Nanobody replacements against archaeal 50S ribosomal protein L30

The target was the archaeal 50S ribosomal protein L30: MSKIAVVRIRGLTRIRGNFADILKMLNLNKKNSCVIIENTSSMIGRIKKVKDFVTWGEISDEIAALLEPRKKGKYYALCPPKGGFDRKGIKMPFNKKGALGYRGDKINDLLKRMI

The starting nanobody, numbered sequentially along its chain, was: QVQLVESGGGLVQAGGSLRLSCAASGRTSSIEVMGWFRQAPGKEREFVAAIFWETGSTYYADSVKGRFTISRDNAKNTVYLQMNSLKPEDTAVYYCAAIVQRDDYNSRDRLKYYWGQGTQVTVSS

Computed backbone of the complex, before any changes:
């Protein structure tokens, strides 16, 4: 069963209550926090409701192992990515050269810059 | 800065066992993780197992879980890979890796990998 890494990349000071509740339930309370979840349609649906705050993709066993020193209970506290996020910034989706949303296996490239 | 020497590879029948060793030398105090990767002909190098040096926590690729065990000898800066129930698809060059935090300003990655020369494991049917 594949696993999904979800990284919180927008840390707005005010977030609508429904989005804030979902992020809290996912343990994504801080910018640069990361969680690893099961790749199920239920969990993906939940992630999509907060797509404007996170990026996600299929994490490899190698990268999941390397995150372990950053684990803080139910989440991983990562560093800001060395070299910054994607070129169009944190307000644009990945398919438009931004940082948000689904990035498939490219999540592993991002995570290596955040460990 | 870190040198790695693998040993223990060889030819073994399917169902058999081998134990690989990897001794680290040089600036070993910077090592956070040691592990094993493998590369079969015509394939990409793939992760096999890792052990965190400080905690002893271990991680395995799904394809080897339950069959392979990674361990360490704290006194000798050496990591081992015990490979049981070997299959022909385990045939590969096995590489030891040491992983340290990278502080080179020219690199986008935060991790530096040091690699051994590799040791051949061949599993015959």
């Amino acid at each position: 069963m594949s696993k999904i890494a979800v990284v919180r990349i927008r840390g707005l000071t005010r977030i609508r209550g429904n989005f804030a509740d979902i992020l809290k339930m996912l343990n994504l309370n801080k910018k640069n926090s990361c969680v690893i979840i099961e790749n199920t349609s239920s969990m993906i649906g939940r992630i999509k409701k907060v797509k404007d705050f996170v990026t996600w993709g299929e994490i490899s066993d190698e990268i999941a192992a390397l995150l372990e020193p950053r684990k803080k209970g139910k989440y991983y506290a990562l560093c800001p990515p060395k070299g910054g996020f994607d070129r169009k910034g944190i307000k644009m989706p990945f398919n438009k050269k931004g940082a948000l949303g689904y990035r498939g296996d490219k999540i592993n490239d991002l995570l290596k810059r955040m460990i | 800065q870190v040198q790695l020497v693998e040993s223990g590879g060889g030819l073994v029948q399917a169902g058999g066992s081998l134990r690989l060793s990897c001794a680290a030398s040089g600036r070993t105090s910077s090592i956070e993780v040691m592990g094993w990767f493998r590369q079969a002909p015509g394939k990409e190098r793939e992760f096999v197992a890792a052990i965190f040096w400080e905690t002893g926590s271990t991680y395995y690729a799904d394809s080897v879980k339950g069959r392979f065990t990674i361990s360490r000898d704290n006194a000798k800066n050496t990591v081992y890979l015990q490979m049981n129930s070997l299959k022909p698809e385990d045939t590969a060059v096995y590489y030891c890796a040491a992983i340290v935090q990278r502080d080179d300003y020219n690199s986008r990655d935060r991790l530096k990998y040091y690699w051994g020369q590799g040791t051949q494991v061949t599993v015959s049917s």

Every structure and outcome below reflects how a computational model saw the interface, and none was measured in a laboratory.

The first mutant, I99T/Y105D in CDR3, was predicted to be strongly deleterious. The binder's Ile99 had only grazed target Leu66, and its Tyr105 had only grazed target Lys82, yet the mutant could not be placed reliably on the target. Such faint contacts do not explain the loss, though these residues may have helped shape the loop. The starting sequence remained the working design.

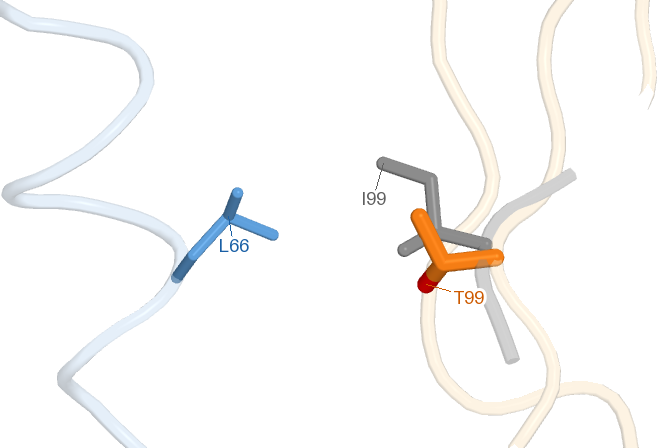
I99T near target Leu66, overlaid on the earlier pose, with the old side chain gray, the new one orange and target residues blue. Each close-up shows one of several predicted models, with close polar atoms joined by dashes; some don't hold up in repeat predictions, and the text doesn't count them.

E54R/R102N was expected to enhance affinity and became the working design. Binder position 54, in CDR2, made no lasting contact as either residue. In CDR3, Asn102 gave up the arginine's marginal contact with target Lys82, and elsewhere the binder's Phe52 lost touch with target Leu66. Moving a positive charge away from a lysine may have helped, but the contacts offer no clear explanation, and neither replacement was tested alone.

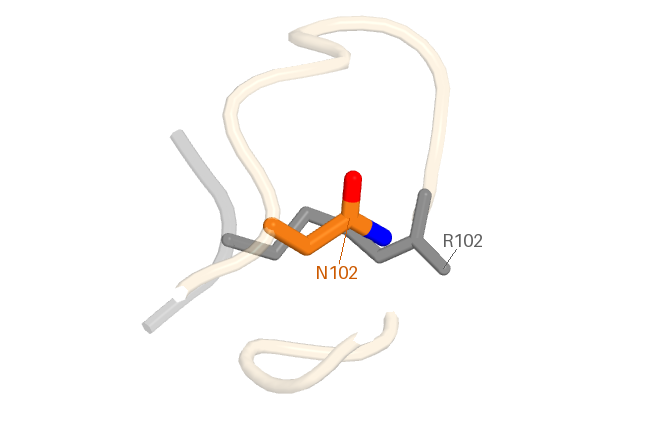
R102N, with no target residue close enough to be drawn.

In CDR1, V33E was predicted to be deleterious and was dropped. The binder's Val33 had rested against target Leu66, which the glutamate hardly reached, and the backbone hydrogen bond between binder Arg110 and target Lys112 also disappeared. A carboxylate is probably a poor neighbor for this leucine, which offers nothing to offset the cost of shedding water.

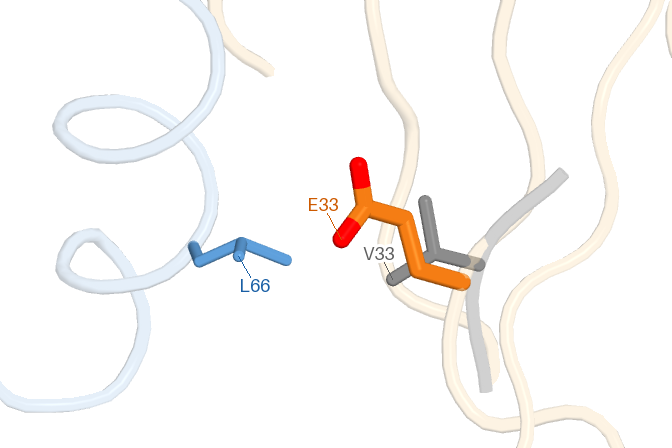
V33E beside target Leu66.

The CDR2 replacement F52Y was predicted to be neutral, so the working design kept Phe52. Both rings lay against target Ala65, Glu68 and Pro69, and tyrosine added a hydrogen bond to the Ala65 backbone. Binder Phe47 also gained contact with Ala65, and binder Ile99 with Leu66. These additions brought no net benefit, perhaps because the new bond merely replaced bonds to water.

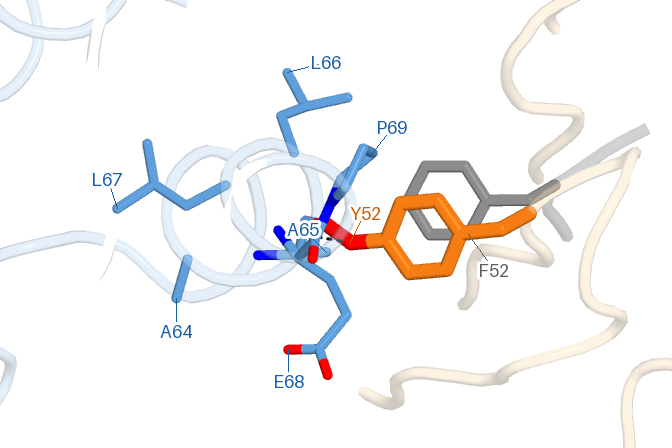
F52Y beside the target stretch from Ala64 to Pro69.

For D104N/R108I/R110F/Y113N, all in CDR3, the expectation was a large reduction in affinity, and the mutant was discarded. No dependable complex was modelled. In the working design, the binder's Arg110 had hydrogen bonded to the backbone of target Pro80, Lys112 and Arg113 while lying against Lys82, Met114 and Ile115. Binder Asp104 had made a backbone hydrogen bond with Lys82, Arg108 had lain against Arg113, and Tyr113 had hydrogen bonded to Glu62. Phenylalanine cannot reproduce arginine's side-chain bonds, a plausible cause, though any of the replacements could have contributed.

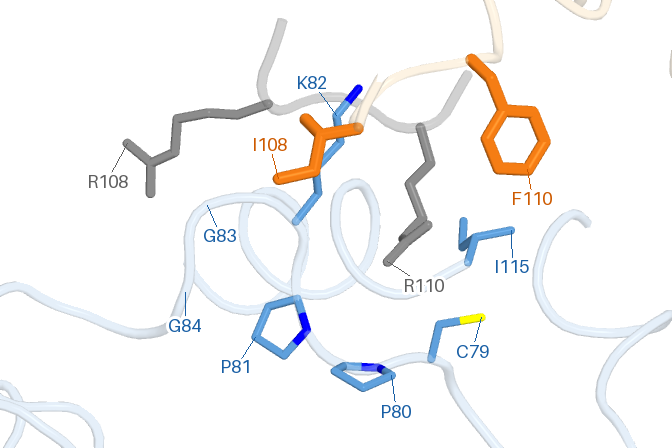
R110F and R108I, overlaid on the earlier pose, near target Cys79 to Gly84 and Ile115.

I99L/D104T/S107R/R110K was predicted to be highly deleterious and was set aside. It too had no reliable placement. The replacements affected the binder's light contact with target Leu66, the backbone hydrogen bonds of Asp104 and Ser107 with target Lys82, and the Arg110 network. Lysine keeps the charge but lacks arginine's flat, multiply bonding head, so charge alone may not suffice there. The other changes prevented a firm conclusion.

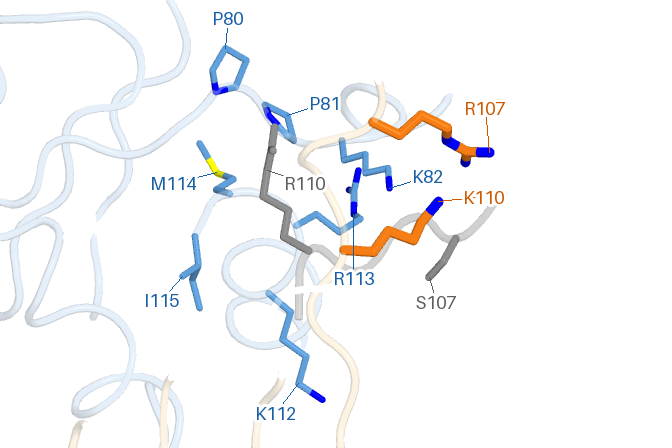
R110K and S107R, overlaid on the earlier pose, near target Pro80 to Lys82 and Lys112 to Ile115.

The mutant Y59I/I99F/S107Y/Y113L was expected to reduce affinity sharply and was not kept. The model found no convincing arrangement for it. In the working design, Tyr59 of CDR2 had covered target Asp61, Ala64 and Ala65, and binder Tyr113 had bonded to target Glu62, which leucine's side chain cannot do. Losing these tyrosines, or crowding from the new rings at 99 and 107, could have been responsible.

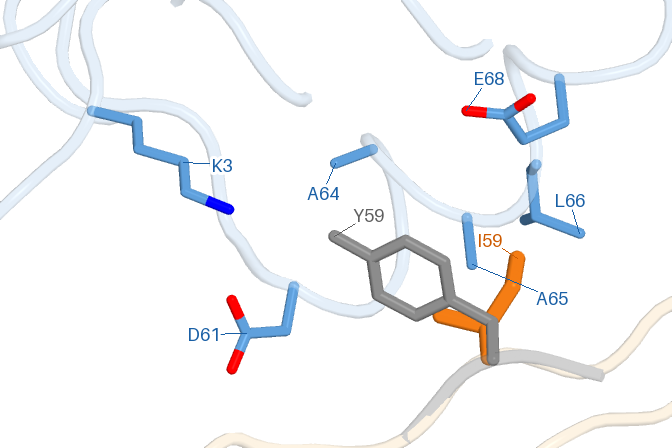
Y59I, overlaid on the earlier pose, near target Asp61, Ala64, Ala65 and Glu68.

On its own, S107W was predicted to be deleterious, and serine stayed. The backbone hydrogen bond with target Lys82 survived, and the large ring found no new partner. The contacts therefore do not account for the decline, although bulk may be awkward at this point in CDR3.

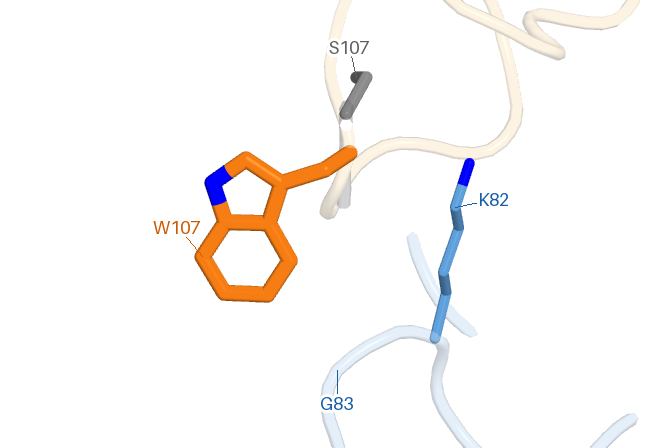
S107W near target Lys82 and Gly83.

R108K was expected to leave affinity essentially unchanged and was not adopted at this point. The binder's Arg108 had lain against target Arg113, bringing like charges close. Lysine kept the contact without that close approach of charges and also reached target Gly83, but the two basic residues appeared to serve about equally well.

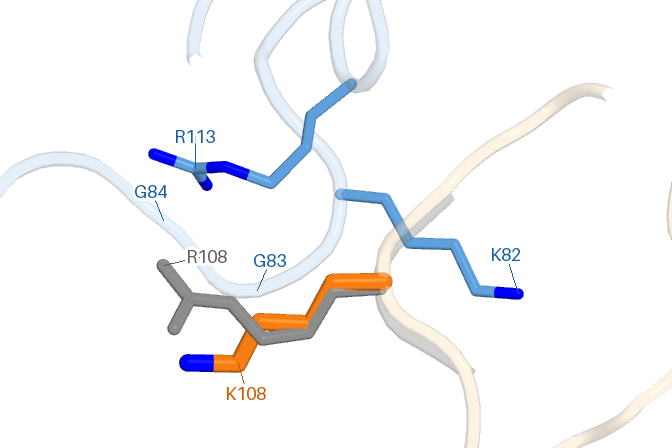
R108K near target Lys82, Gly83, Gly84 and Arg113.

Y59I/R110F was predicted to be severely deleterious and was rejected. No trustworthy complex emerged once the binder lost both the Tyr59 ring over the target's Asp61 to Ala65 helical stretch and the Arg110 side chain that bonded to the target backbone. At least one of these residues therefore seemed important, but the pair could not show which.

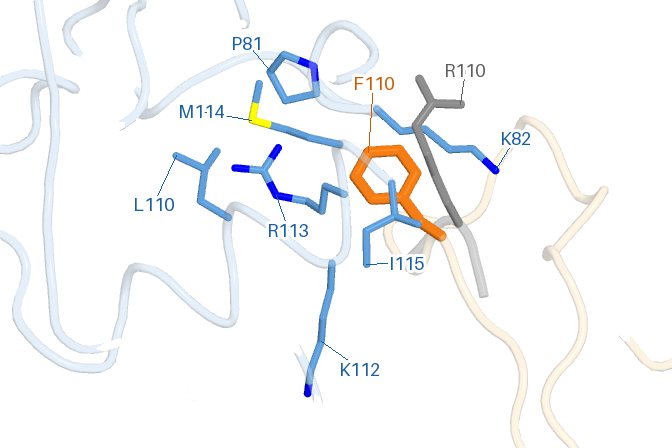
R110F, overlaid on the earlier pose, near target Pro81, Lys82 and Lys112 to Ile115.

With Y105L, the prediction was neutral and the working design stood. The binder's Tyr105 had merely brushed target Lys82, and leucine made no persistent contact. The aromatic ring thus appeared dispensable at this peripheral CDR3 position.

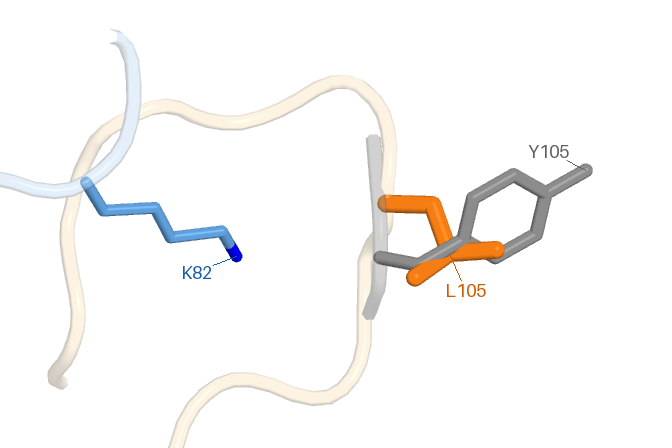
Y105L near target Lys82.

S107F was expected to reduce affinity and was left behind. As with tryptophan, the backbone hydrogen bond with target Lys82 remained. Binder Asp109 gained a contact with target Lys112, but this did not compensate. The result again suggested that a large ring suited the loop less well than serine.

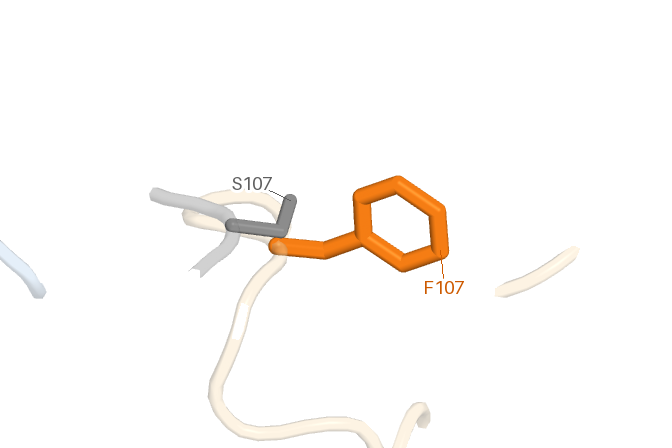
S107F, with no target residue near enough to be shown.

F52I was predicted to be strongly beneficial and was carried into the working design. Isoleucine kept the contacts with target Glu68 and Pro69 and gave up the one with Ala65. Meanwhile, the binder's Glu32 in CDR1 formed a salt bridge with target Arg70, and its Ile99 settled against Leu66. The smaller, branched side chain may have let neighboring loops approach the helix more closely than either aromatic ring did. Because the Ile99 contact had also appeared with the neutral F52Y, the salt bridge was the more distinctive gain.

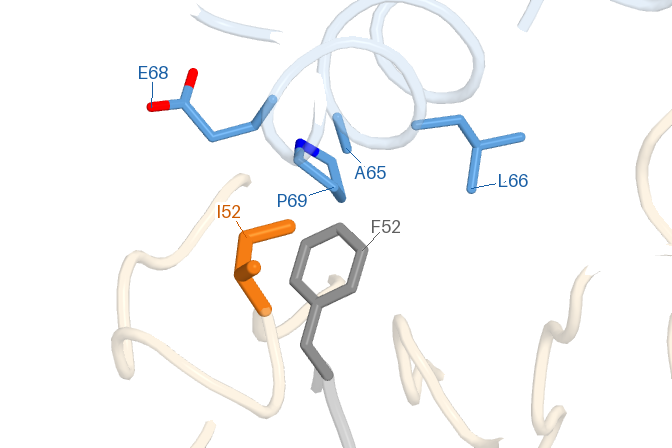
F52I beside target Ala65, Leu66, Glu68 and Pro69.

The CDR3 mutant Q101P/Y105P/N106R/R108K was expected to enhance affinity, and all its replacements entered the working design. Pro101 lost the glutamine's faint contact with target Arg70, Pro105 skimmed Lys82 as tyrosine had, and position 106 still had no stable partner. Lys108 again lay against target Gly83 and Arg113. Since R108K had been neutral alone, the prolines may have helped by stiffening the loop, but no replacement could be credited individually.

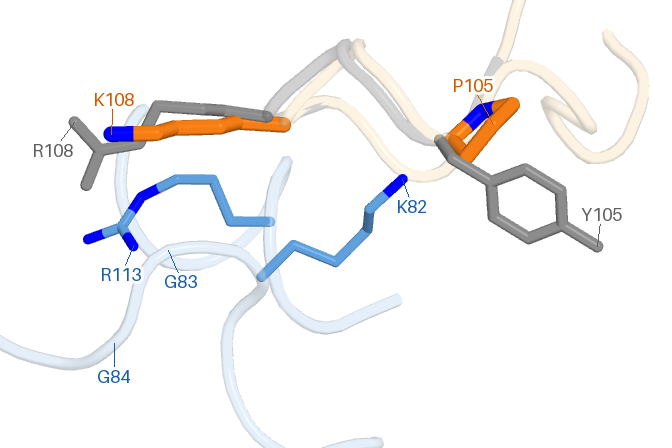
R108K and Y105P near target Lys82, Gly83, Gly84 and Arg113.

The double reversion I52F/K108R was predicted to be strongly deleterious, so Ile52 and Lys108 were retained. Phenylalanine touched target Pro69 but no longer Glu68, and the salt bridge from binder Glu32 to target Arg70 vanished. Arg108 gained a hydrogen bond to the target's Gly83 backbone while again bringing its charge close to Arg113. Given the earlier single replacements at both sites, position 52 probably accounted for most of the loss.

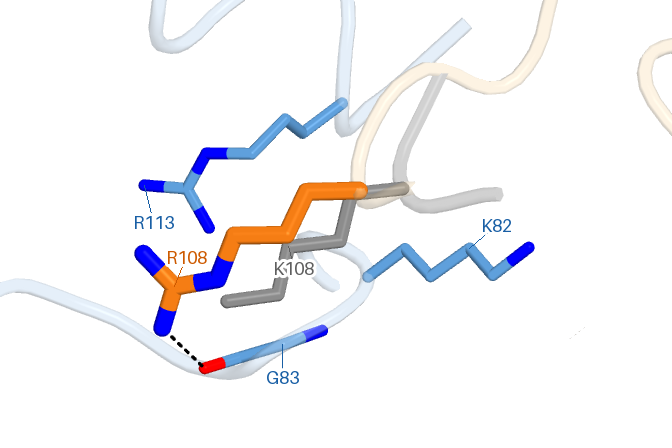
K108R near target Lys82, Gly83 and Arg113.

S107R was expected to reduce affinity and was not taken up. The backbone hydrogen bond with target Lys82 persisted, leaving no lost contact to explain the result. Arginine, phenylalanine and tryptophan had each fared worse than serine, which pointed to size or loop conformation more than charge.

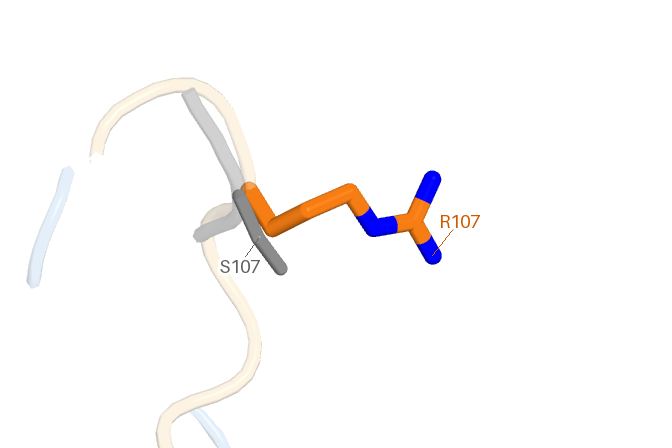
S107R, with no target residue within drawing distance.

The best design overall carried F52I/E54R/Q101P/R102N/Y105P/N106R/R108K. It had a confidently modelled interface and was expected to bind much more strongly than the starting nanobody: QVQLVESGGGLVQAGGSLRLSCAASGRTSSIEVMGWFRQAPGKEREFVAAIIWRTGSTYYADSVKGRFTISRDNAKNTVYLQMNSLKPEDTAVYYCAAIVPNDDPRSKDRLKYYWGQGTQVTVSS

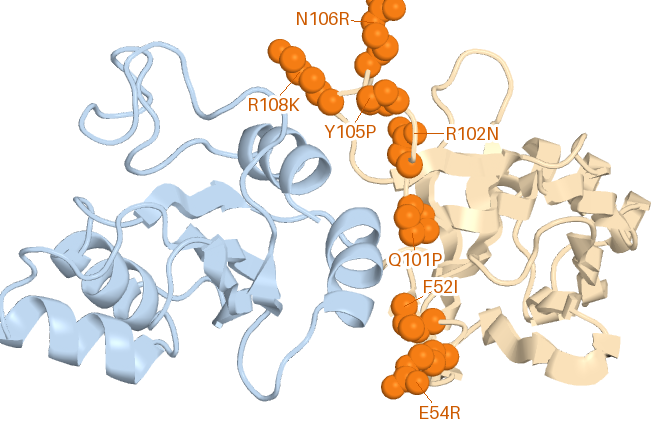
The whole final complex, with the target pale blue, the binder pale orange and side chains that differ from the start as orange spheres.

Along the target's helical surface from Asp61 to Arg70, the predictions favor a compact hydrophobic residue at binder position 52, with isoleucine clearly preferred to an aromatic ring, and an acidic Glu32 facing target Arg70. Target Leu66 is best met by nonpolar side chains, here Val33, Ile99 and Leu111. The binder's framework Phe37 and Phe47 lie against target Glu62, while its Tyr59 and Tyr113 hydrogen bond to Glu68 and Glu62, respectively.

At the target's Cys79 to Gly83 loop and Lys112 to Ile115 end, the predictions favor keeping binder Arg110, the most widely connected residue, along with the backbone hydrogen bonds of Asp104 and a small Ser107 to Lys82. Lysine and arginine appear about equally suitable at 108, and position 105 needs no ring. The changes to avoid are an acid at 33, a bulky side chain at 107 and a return to phenylalanine at 52. Replacing Tyr59, Ile99, Asp104, Arg110 or Tyr113 also looks risky, though each was changed only in combination with other residues.